A helical minibinder against an Anaerosolibacter transcriptional repressor

The starting design was a 94-residue minibinder that lay with its first two helices against a transcriptional repressor from Anaerosolibacter sp. All structures and outcomes described here come from computation, and none was measured.

The target, possibly a single domain of the protein: MKELNFDQKLTRNVELVLQVFQAKPFEIFDVIMLLEDINKDAPMMSQRTAYRAVERLMAIGRITCNDVVKGTRKYKLAEGNYCTLVCGKCGRKEQLEINKEITLYQKIYKDYGFAIRSATVKIYGKCSHAC

The starting binder: MIRKLLRALESIRRLAQETQARASNPGYDREDVIEELESAKDMFKAYLRKLKRAIRKMEKSSSRSSSDDELIAEAKRKIPIWERDVEELRRLIA

Co-folded model of the target and the binder:
């Protein structure tokens, strides 16, 4: 079985979209924002191609869907690993960064040969405070 | 503005021509070329629609100048050329 490779060859248009994310690694984009940036000086990419590029980047783990706002999917560069704790009583969510050097990530690599670029984990439970 | 749309359409044409020139290279990446031609075709169609809409809007304006009329005439001459470009791109992709 072929090992997952973060260095997959991307088409020129997919690379153009990735470069927008990489230039602004902390920003959240929808596809229209990406197109505005890419096409700011001259038309370079159609809307359909931008949607396909985003889907490709998401499928290979280079970007992640951060949120859906009023039916519009929002994306950001995949640059870390986060755990979301969801309280089953009050519904509050806490987000914390996962330390990948020590724990589950090393076991997954060792046991499955799977190199994690990013992960999102939801943990359901109850917070210890009065909700 | 009609002039900006004309410049955009010329830019799309140049992109399509560059992509087609790469396809003459024996080592070209077919997936890359097809994707770029599809993008160019989609942009051509979208910008042609915008241009036709802008022309209709300006033709209904009572305040248009003779230079506006010249711009409309230029655009109307070029539209059939770009529509043939769209059809050629469709054939190349198919």
């Amino acid at each position: 079985m072929k090992e997952l490779n973060f260095d997959q060859k991307l088409t020129r248009n997919v690379e153009l979209v990735l470069q927008v994310f990489q230039a602004k690694p902390f920003e959240i984009f929808d596809v229209i924002m990406l197109l505005e940036d890419i096409n700011k000086d001259a038309p370079m990419m159609s809307q359909r191609t931008a949607y396909r590029a985003v889907e490709r980047l998401m499928a290979i783990g280079r970007i992640t869907c951060n949120d859906v706002v009023k039916g519009t999917r929002k994306y950001k560069l995949a640059e870390g690993n986060y755990c979301t704790l969801v309280c089953g009583k009050c519904g509050r969510k806490e987000q914390l960064e996962i330390n990948k050097e020590i724990t589950l990530y090393q076991k997954i690599y060792k046991d499955y040969g799977f190199a994690i670029r990013s992960a999102t984990v939801k943990i359901y439970g109850k917070c210890s405070h009065a909700c | 503005m009609i002039r900006k749309l004309l410049r955009a359409l010329e830019s799309i044409r140049r992109l399509a021509q560059e992509t087609q020139a790469r396809a003459s290279n024996p080592g070209y990446d077919r997936e890359d070329v097809i994707e770029e031609l599809e993008s160019a075709k989609d942009m051509f169609k979208a910008y042609l629609r915008k241009l036709k809409r802008a022309i209709r809007k300006m033709e209904k304006s009572s305040s248009r100048s003779s230079s506006d009329d010249e711009l409309i005439a230029e655009a109307k001459r070029k539209i059939p050329i770009w529509e043939r470009d769209v059809e050629e791109l469709r054939r190349l992709i198919a």

Helix 2 made most of the interface. At one end, binder E31, D32 and E35 gathered around target T11, and D32 hydrogen bonded to the backbone of target R12. In the middle, binder S39 bonded to the backbone of target S46, while E38 and D42 formed salt bridges with target R52 and R48, respectively. Farther along, binder M43 and Y47 joined A8, I12 and L15 of helix 1 around a nonpolar patch at target P43 and M44. Binder R22 and K41 lay near like charges, target R12 and R48.

The first variant, A8->G + E35->F, gave a large predicted loss. It could not be placed reliably on the target, so any explanation rests on the old contacts. Phenylalanine could not reproduce the hydrogen bond from binder E35 to target T11, and glycine removed the methyl group that had touched target P43.

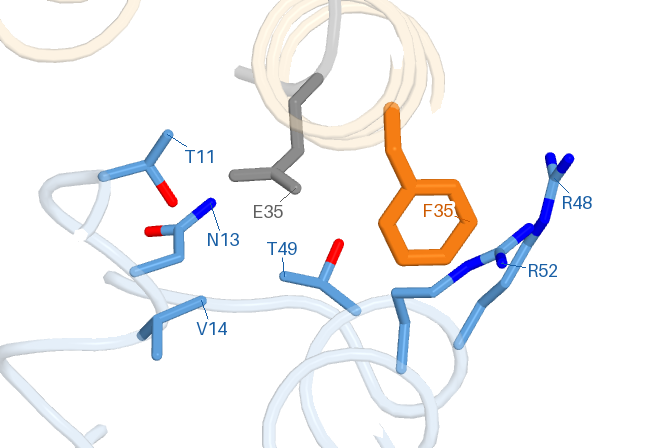
Binder E35->F near target T11, N13 and R52, with the old side chain gray, the new one orange and target residues blue. The close-ups each come from a single predicted structure, whose polar contacts are dashed; the text counts only contacts that most of the models share.

R22->N + E38->K + D42->S was predicted to bind far more weakly, and no dependable binding mode emerged. The mutations removed a positive charge near target R12, but also the acids paired with target R52 and R48. Losing those salt bridges and setting a lysine beside an arginine probably outweighed any relief.

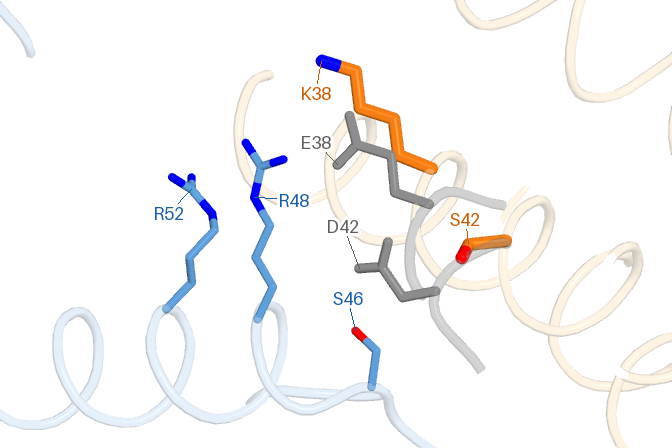
Binder D42->S and E38->K beside target S46, R48 and R52.

For E31->D + E35->R + S39->A, the predicted effect was strongly negative, leaving the binder's position uncertain. Binder E31 and E35 had both touched target T11; one became shorter and the other reversed its charge. Alanine also lacked the hydroxyl that serine had offered to the backbone of target S46. Any of these could have contributed.

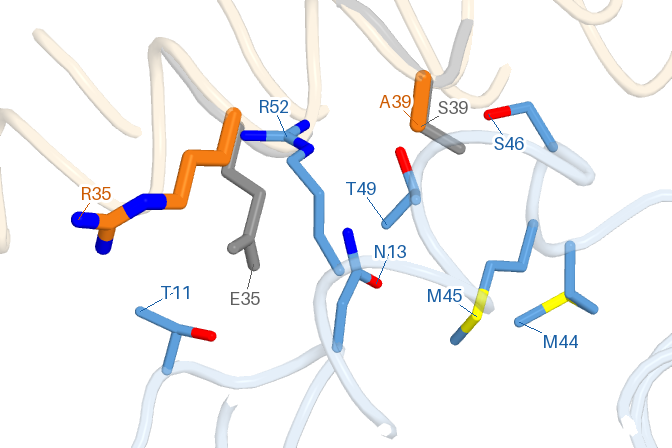
Binder E35->R and S39->A, overlaid on the earlier pose, with target T11, S46, T49 and R52.

A8->L + E35->V + E36->D was expected to reduce affinity greatly and yielded no trustworthy complex. Binder E36 had only grazed target R12 and N13. Likelier causes were valine's inability to hydrogen bond with target T11 or the bulk of leucine beside target P43. The starting design remained the running best.

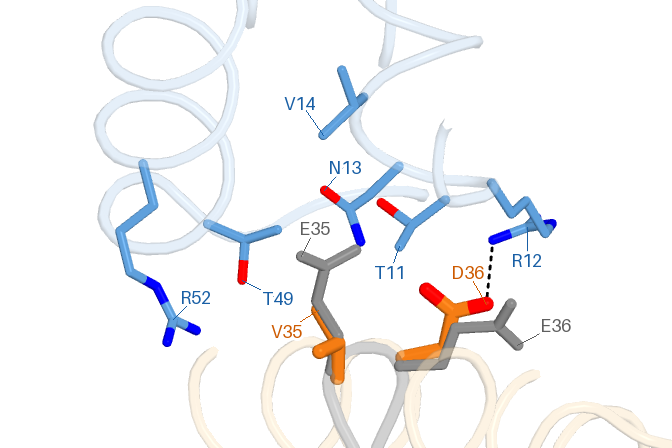
Binder E35->V and E36->D near target T11, R12, N13 and R52.

With A8->D + E35->D + M43->L, predicted binding improved. Binder D35 kept the hydrogen bond to target T11, added one to N13 and formed a salt bridge with R52, suggesting that the shorter acid held its charge in a better place. Binder L43 covered target P43 through S46 as methionine had, and D8 still touched target P43. Although the new contacts pointed to D35, its contribution was not isolated. All three mutations were carried forward.

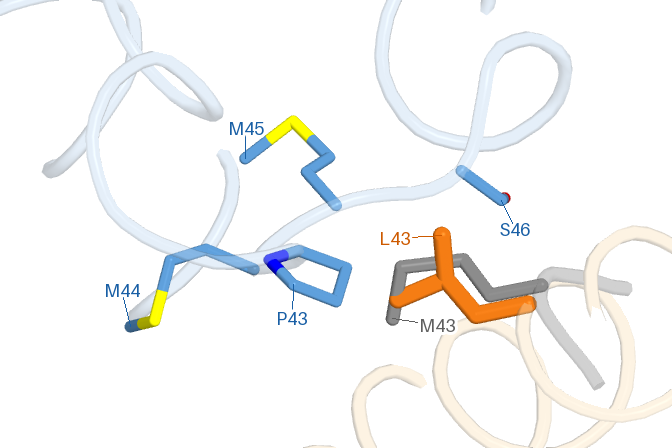
Binder M43->L against target P43, M44, M45 and S46.

D29->L + D35->L + L43->Q brought a steep predicted loss against the new running best, with no reliable placement. The leucines could not maintain the salt bridges from binder D29 to target K9 and from binder D35 to target R52. Glutamine made the opposite exchange, putting a polar amide where leucine had met the target's proline and methionines.

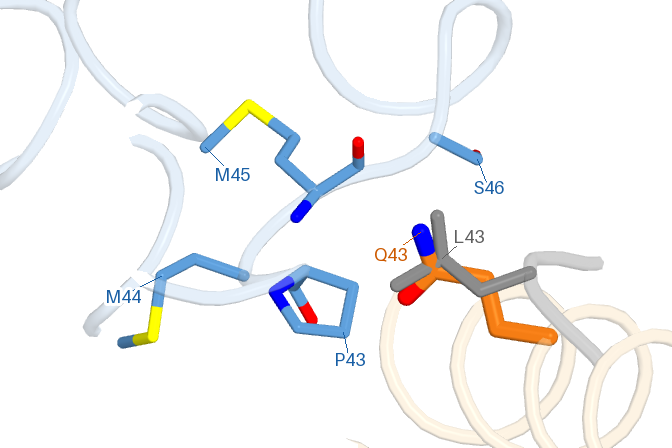
Binder L43->Q beside the target loop from P43 to S46.

Predicted binding was sharply reduced by L15->A + R22->N + E31->D. The shortened binder side chains gave up their contacts with target M44, R12 and T11, respectively, and A15 merely brushed target R12. The binder shifted, bringing its G27 and Y28 against target K9, while its D29 salt bridge and D32 hydrogen bond disappeared. The longer side chains may together have held the helices in register.

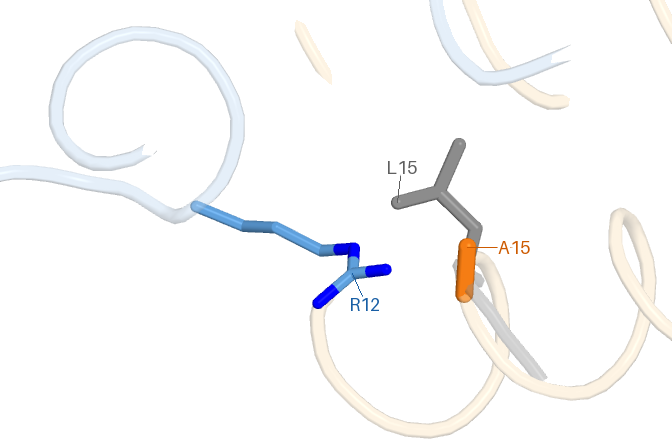
Binder L15->A and target R12, with the old binder overlaid on the new pose.

E36->L + S39->D had a strongly negative predicted effect. Binder D39 actually gained hydrogen bonds to target S46 and T49 and contact with M45. However, binder L36 scarcely reached target R12, and packing was lost between binder L15 and target M44 and between binder R22 and target R12. The cost of partly burying a charge may have exceeded the value of the added bonds.

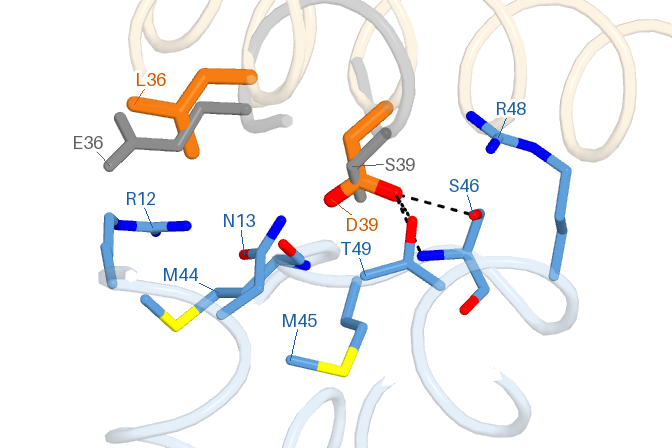
Binder S39->D and E36->L with target R12, N13, M45, S46 and T49.

S39->N + S62->P was predicted to bind more tightly and became the running best. Binder N39 hydrogen bonded to the backbones of target M44 and S46 and the side chains of S46 and T49, while resting against M45 and T49. Unlike aspartate, asparagine is neutral and both donates and accepts hydrogen bonds, which plausibly suited this loop. The gain came although binder E38 lost its salt bridge to target R52 and binder D42 its contacts with target S46. Binder P62 had no lasting target contact, making N39 the likelier, though unproven, cause.

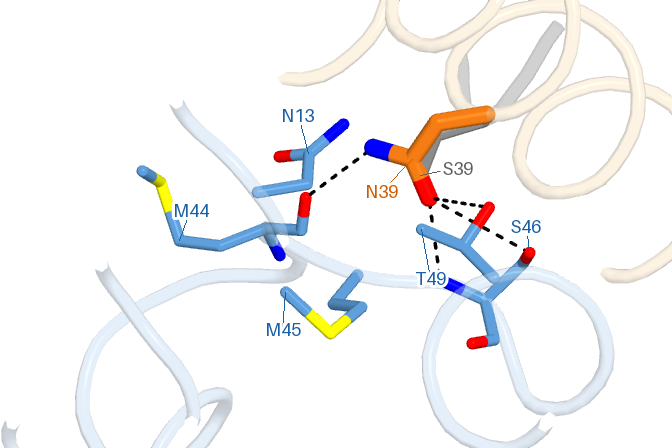
Binder S39->N among target M44, M45, S46 and T49.

N39->Q + L43->H produced a large predicted loss and no credible pose. Glutamine retained the amide, but its extra methylene may have carried it past its partners around target S46. Histidine also placed a polar ring where binder L43 had fitted against target P43 and M44.

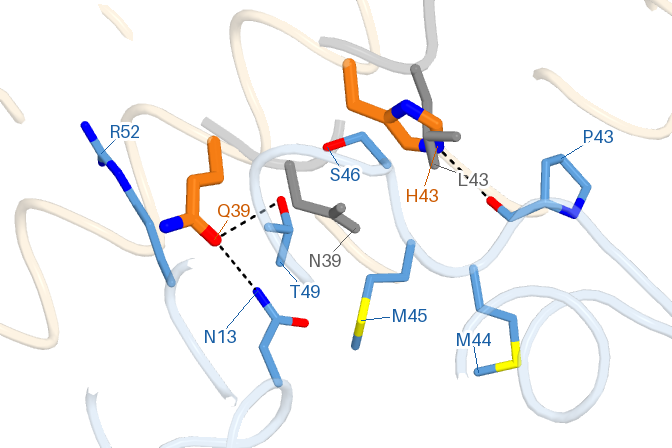
Binder N39->Q and L43->H near target P43 through S46 and T49.

E36->R + R49->P + K60->S was expected to enhance affinity, and all three mutations were kept. The contacts did not explain why. Binder R36 lay against target R12, as glutamate had, despite now sharing its charge. Binder P49 and S60 made no persistent target contact, and proline ordinarily strains a helix. Elsewhere, binder R22 no longer held its charge close to target R12, while binder D35 let go of target T11.

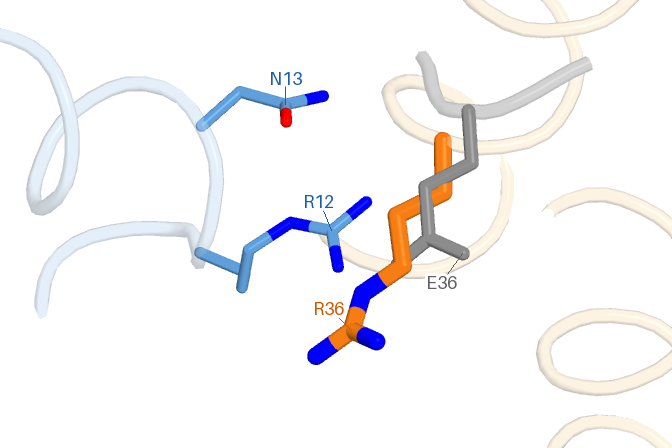
Binder E36->R beside target R12 and N13.

S11->A + R30->P + D69->R left predicted binding essentially unchanged and was not adopted. Binder position 11 only skimmed target A42 and P43 with either side chain, and the other two positions had no regular partner on the target.

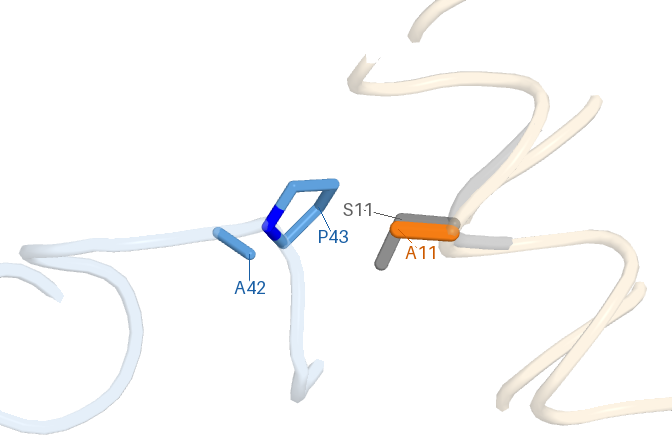
Binder S11->A near target A42 and P43.

The variant D8->I + L15->Y + R36->Y was predicted to bind much more weakly. Binder I8 still met target P43, and Y36 lay against target R12 and N13. Binder Y15, however, lost leucine's contact with target M44; binder I12 and L43 also parted from target P43, and L43 from M44. The aromatic rings may have pried the binder away from the nonpolar patch.

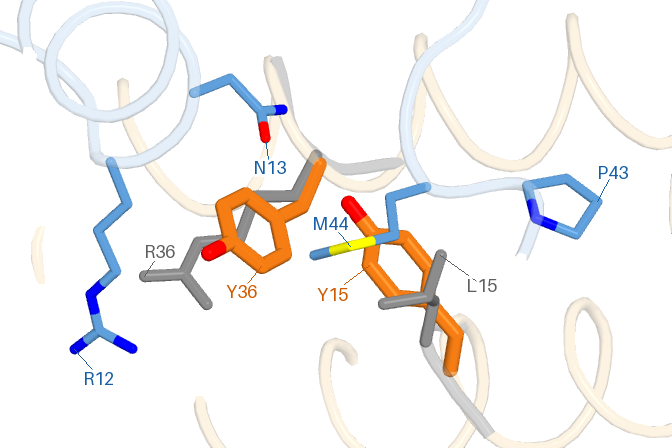
Binder R36->Y and L15->Y with target R12, N13, P43 and M44.

The predicted effect of L37->M + E87->A was about neutral, so the running best stood. Neither binder position engaged the target before or after. Binder D42 regained its hydrogen bond to target S46 without evident benefit.

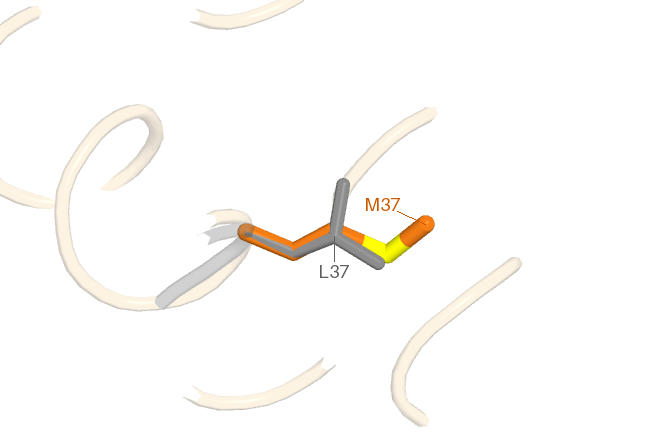
Binder L37->M, with no target residue close enough to draw.

S24->R + R30->P + S63->D made no appreciable difference to predicted binding and was set aside. Each mutation altered a charge, but at binder sites with no sustained target contact.

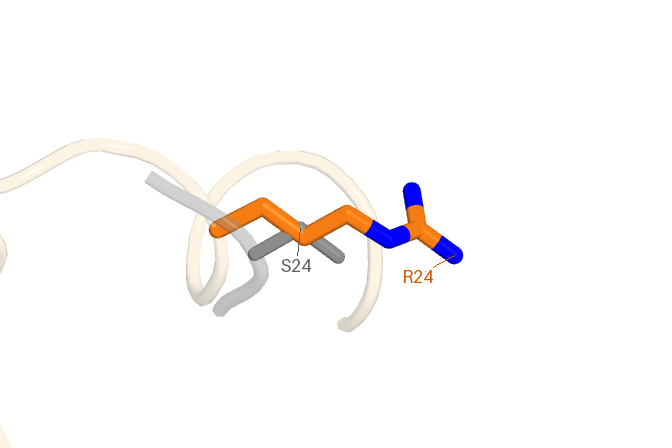
Binder S24->R, with no target residue in range.

L15->M + D35->Y + R36->W was expected to reduce affinity substantially. Binder M15 preserved the contact with target M44, and W36 leaned on target R12 and N13. Binder Y35 replaced the hydrogen bond to target N13 and the salt bridge with R52 by glancing contacts. This fitted the earlier losses in variants lacking an acid there, although each had carried other mutations too.

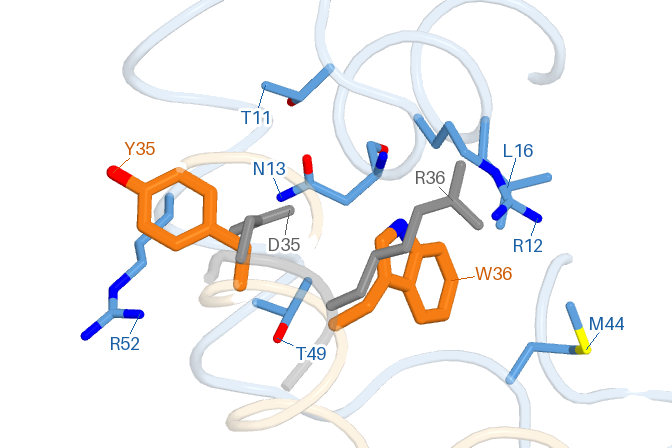
Binder D35->Y and R36->W near target R12, N13, T49 and R52.

After R14->A + T19->A + R30->P, predicted binding stayed about level, and the mutations were not retained. None of these binder side chains had a steady hold on the target to lose. The hydrogen bond from binder D42 to target S46 reappeared, again without a clear advantage.

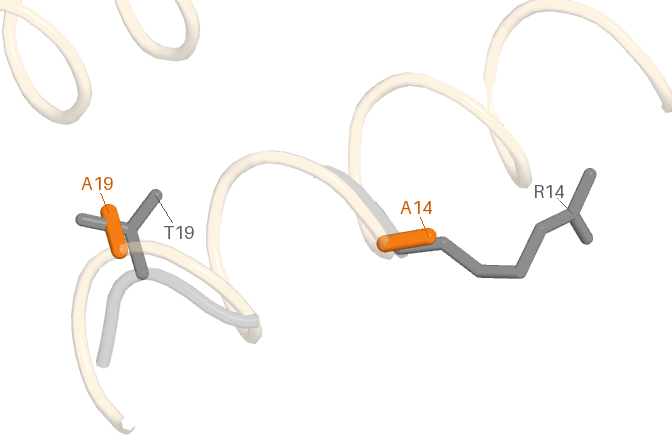
Binder R14->A and T19->A, with no target residue near enough to show.

R13->Q + Q20->I + A73->G gave neither a clear predicted gain nor a loss, leaving the running best in place. These binder positions, in helices 1 and 3, stayed out of the interface with either set of side chains.

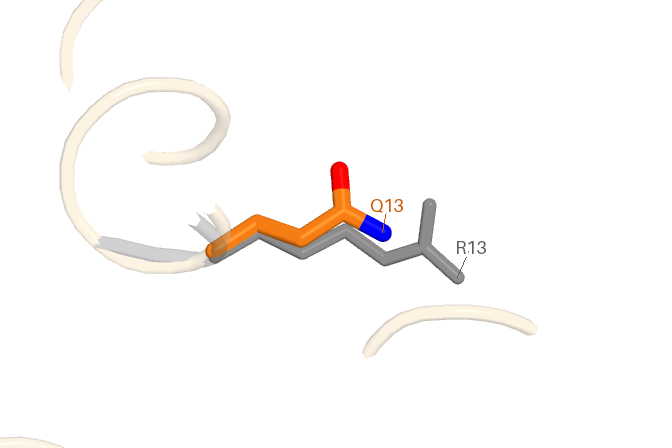
Binder R13->Q, with no target residue within drawing distance.

For D29->Q + D35->Y + R36->E, the predicted effect was negative. Binder Y35 rested on target R52 but lacked aspartate's salt bridge and its hydrogen bond to target N13. Binder E36 bonded to the backbone of target R12 in place of binder D32, which paired with target R56. Binder Q29 and E31 lost touch with target K9 and T11, respectively. The rearranged contacts apparently did not make up for those surrendered.

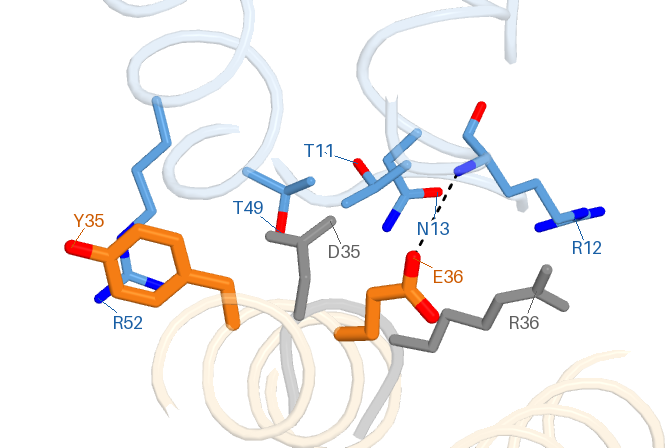
Binder D35->Y and R36->E with target T11, R12, N13 and R52.

The best design overall carried A8->D + E35->D + E36->R + S39->N + M43->L + R49->P + K60->S + S62->P. It was predicted to bind far more tightly than the start, through a confidently modelled interface.

Its sequence: MIRKLLRDLESIRRLAQETQARASNPGYDREDVIDRLENAKDLFKAYLPKLKRAIRKMESSPSRSSSDDELIAEAKRKIPIWERDVEELRRLIA

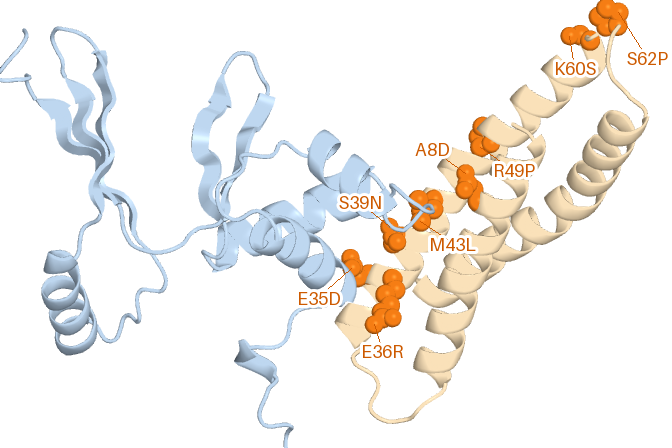
The final complex, with the target pale blue, the binder pale orange and side chains that differ from the start as orange spheres.

Against this target, the predictions favored a helix presenting short polar side chains next to a nonpolar cluster. The preferred binder had aspartate at 35 for target N13 and R52, and asparagine at 39 for the target's M44 backbone, S46 and T49. Flanking acids completed the polar face, with binder E31 and D32 at target T11 and R12, and binder D42 at target R48. Leucine at binder 43, together with I12, L15 and Y47, covered target P43 and M44. Binder position 36 accommodated arginine despite the neighboring target R12, so charge alone was an imperfect guide.

The predictions disfavored variants that removed the acid at binder 35, stripped the acids from 38 and 42 together, put alanine, aspartate or glutamine at 39, made 43 polar, replaced L15 or set an aromatic ring at 36. Changes confined to positions outside the interface made little difference. Because every mutation came with others, these preferences are inferred from combinations, the most often repeated being the need for an acid at binder position 35.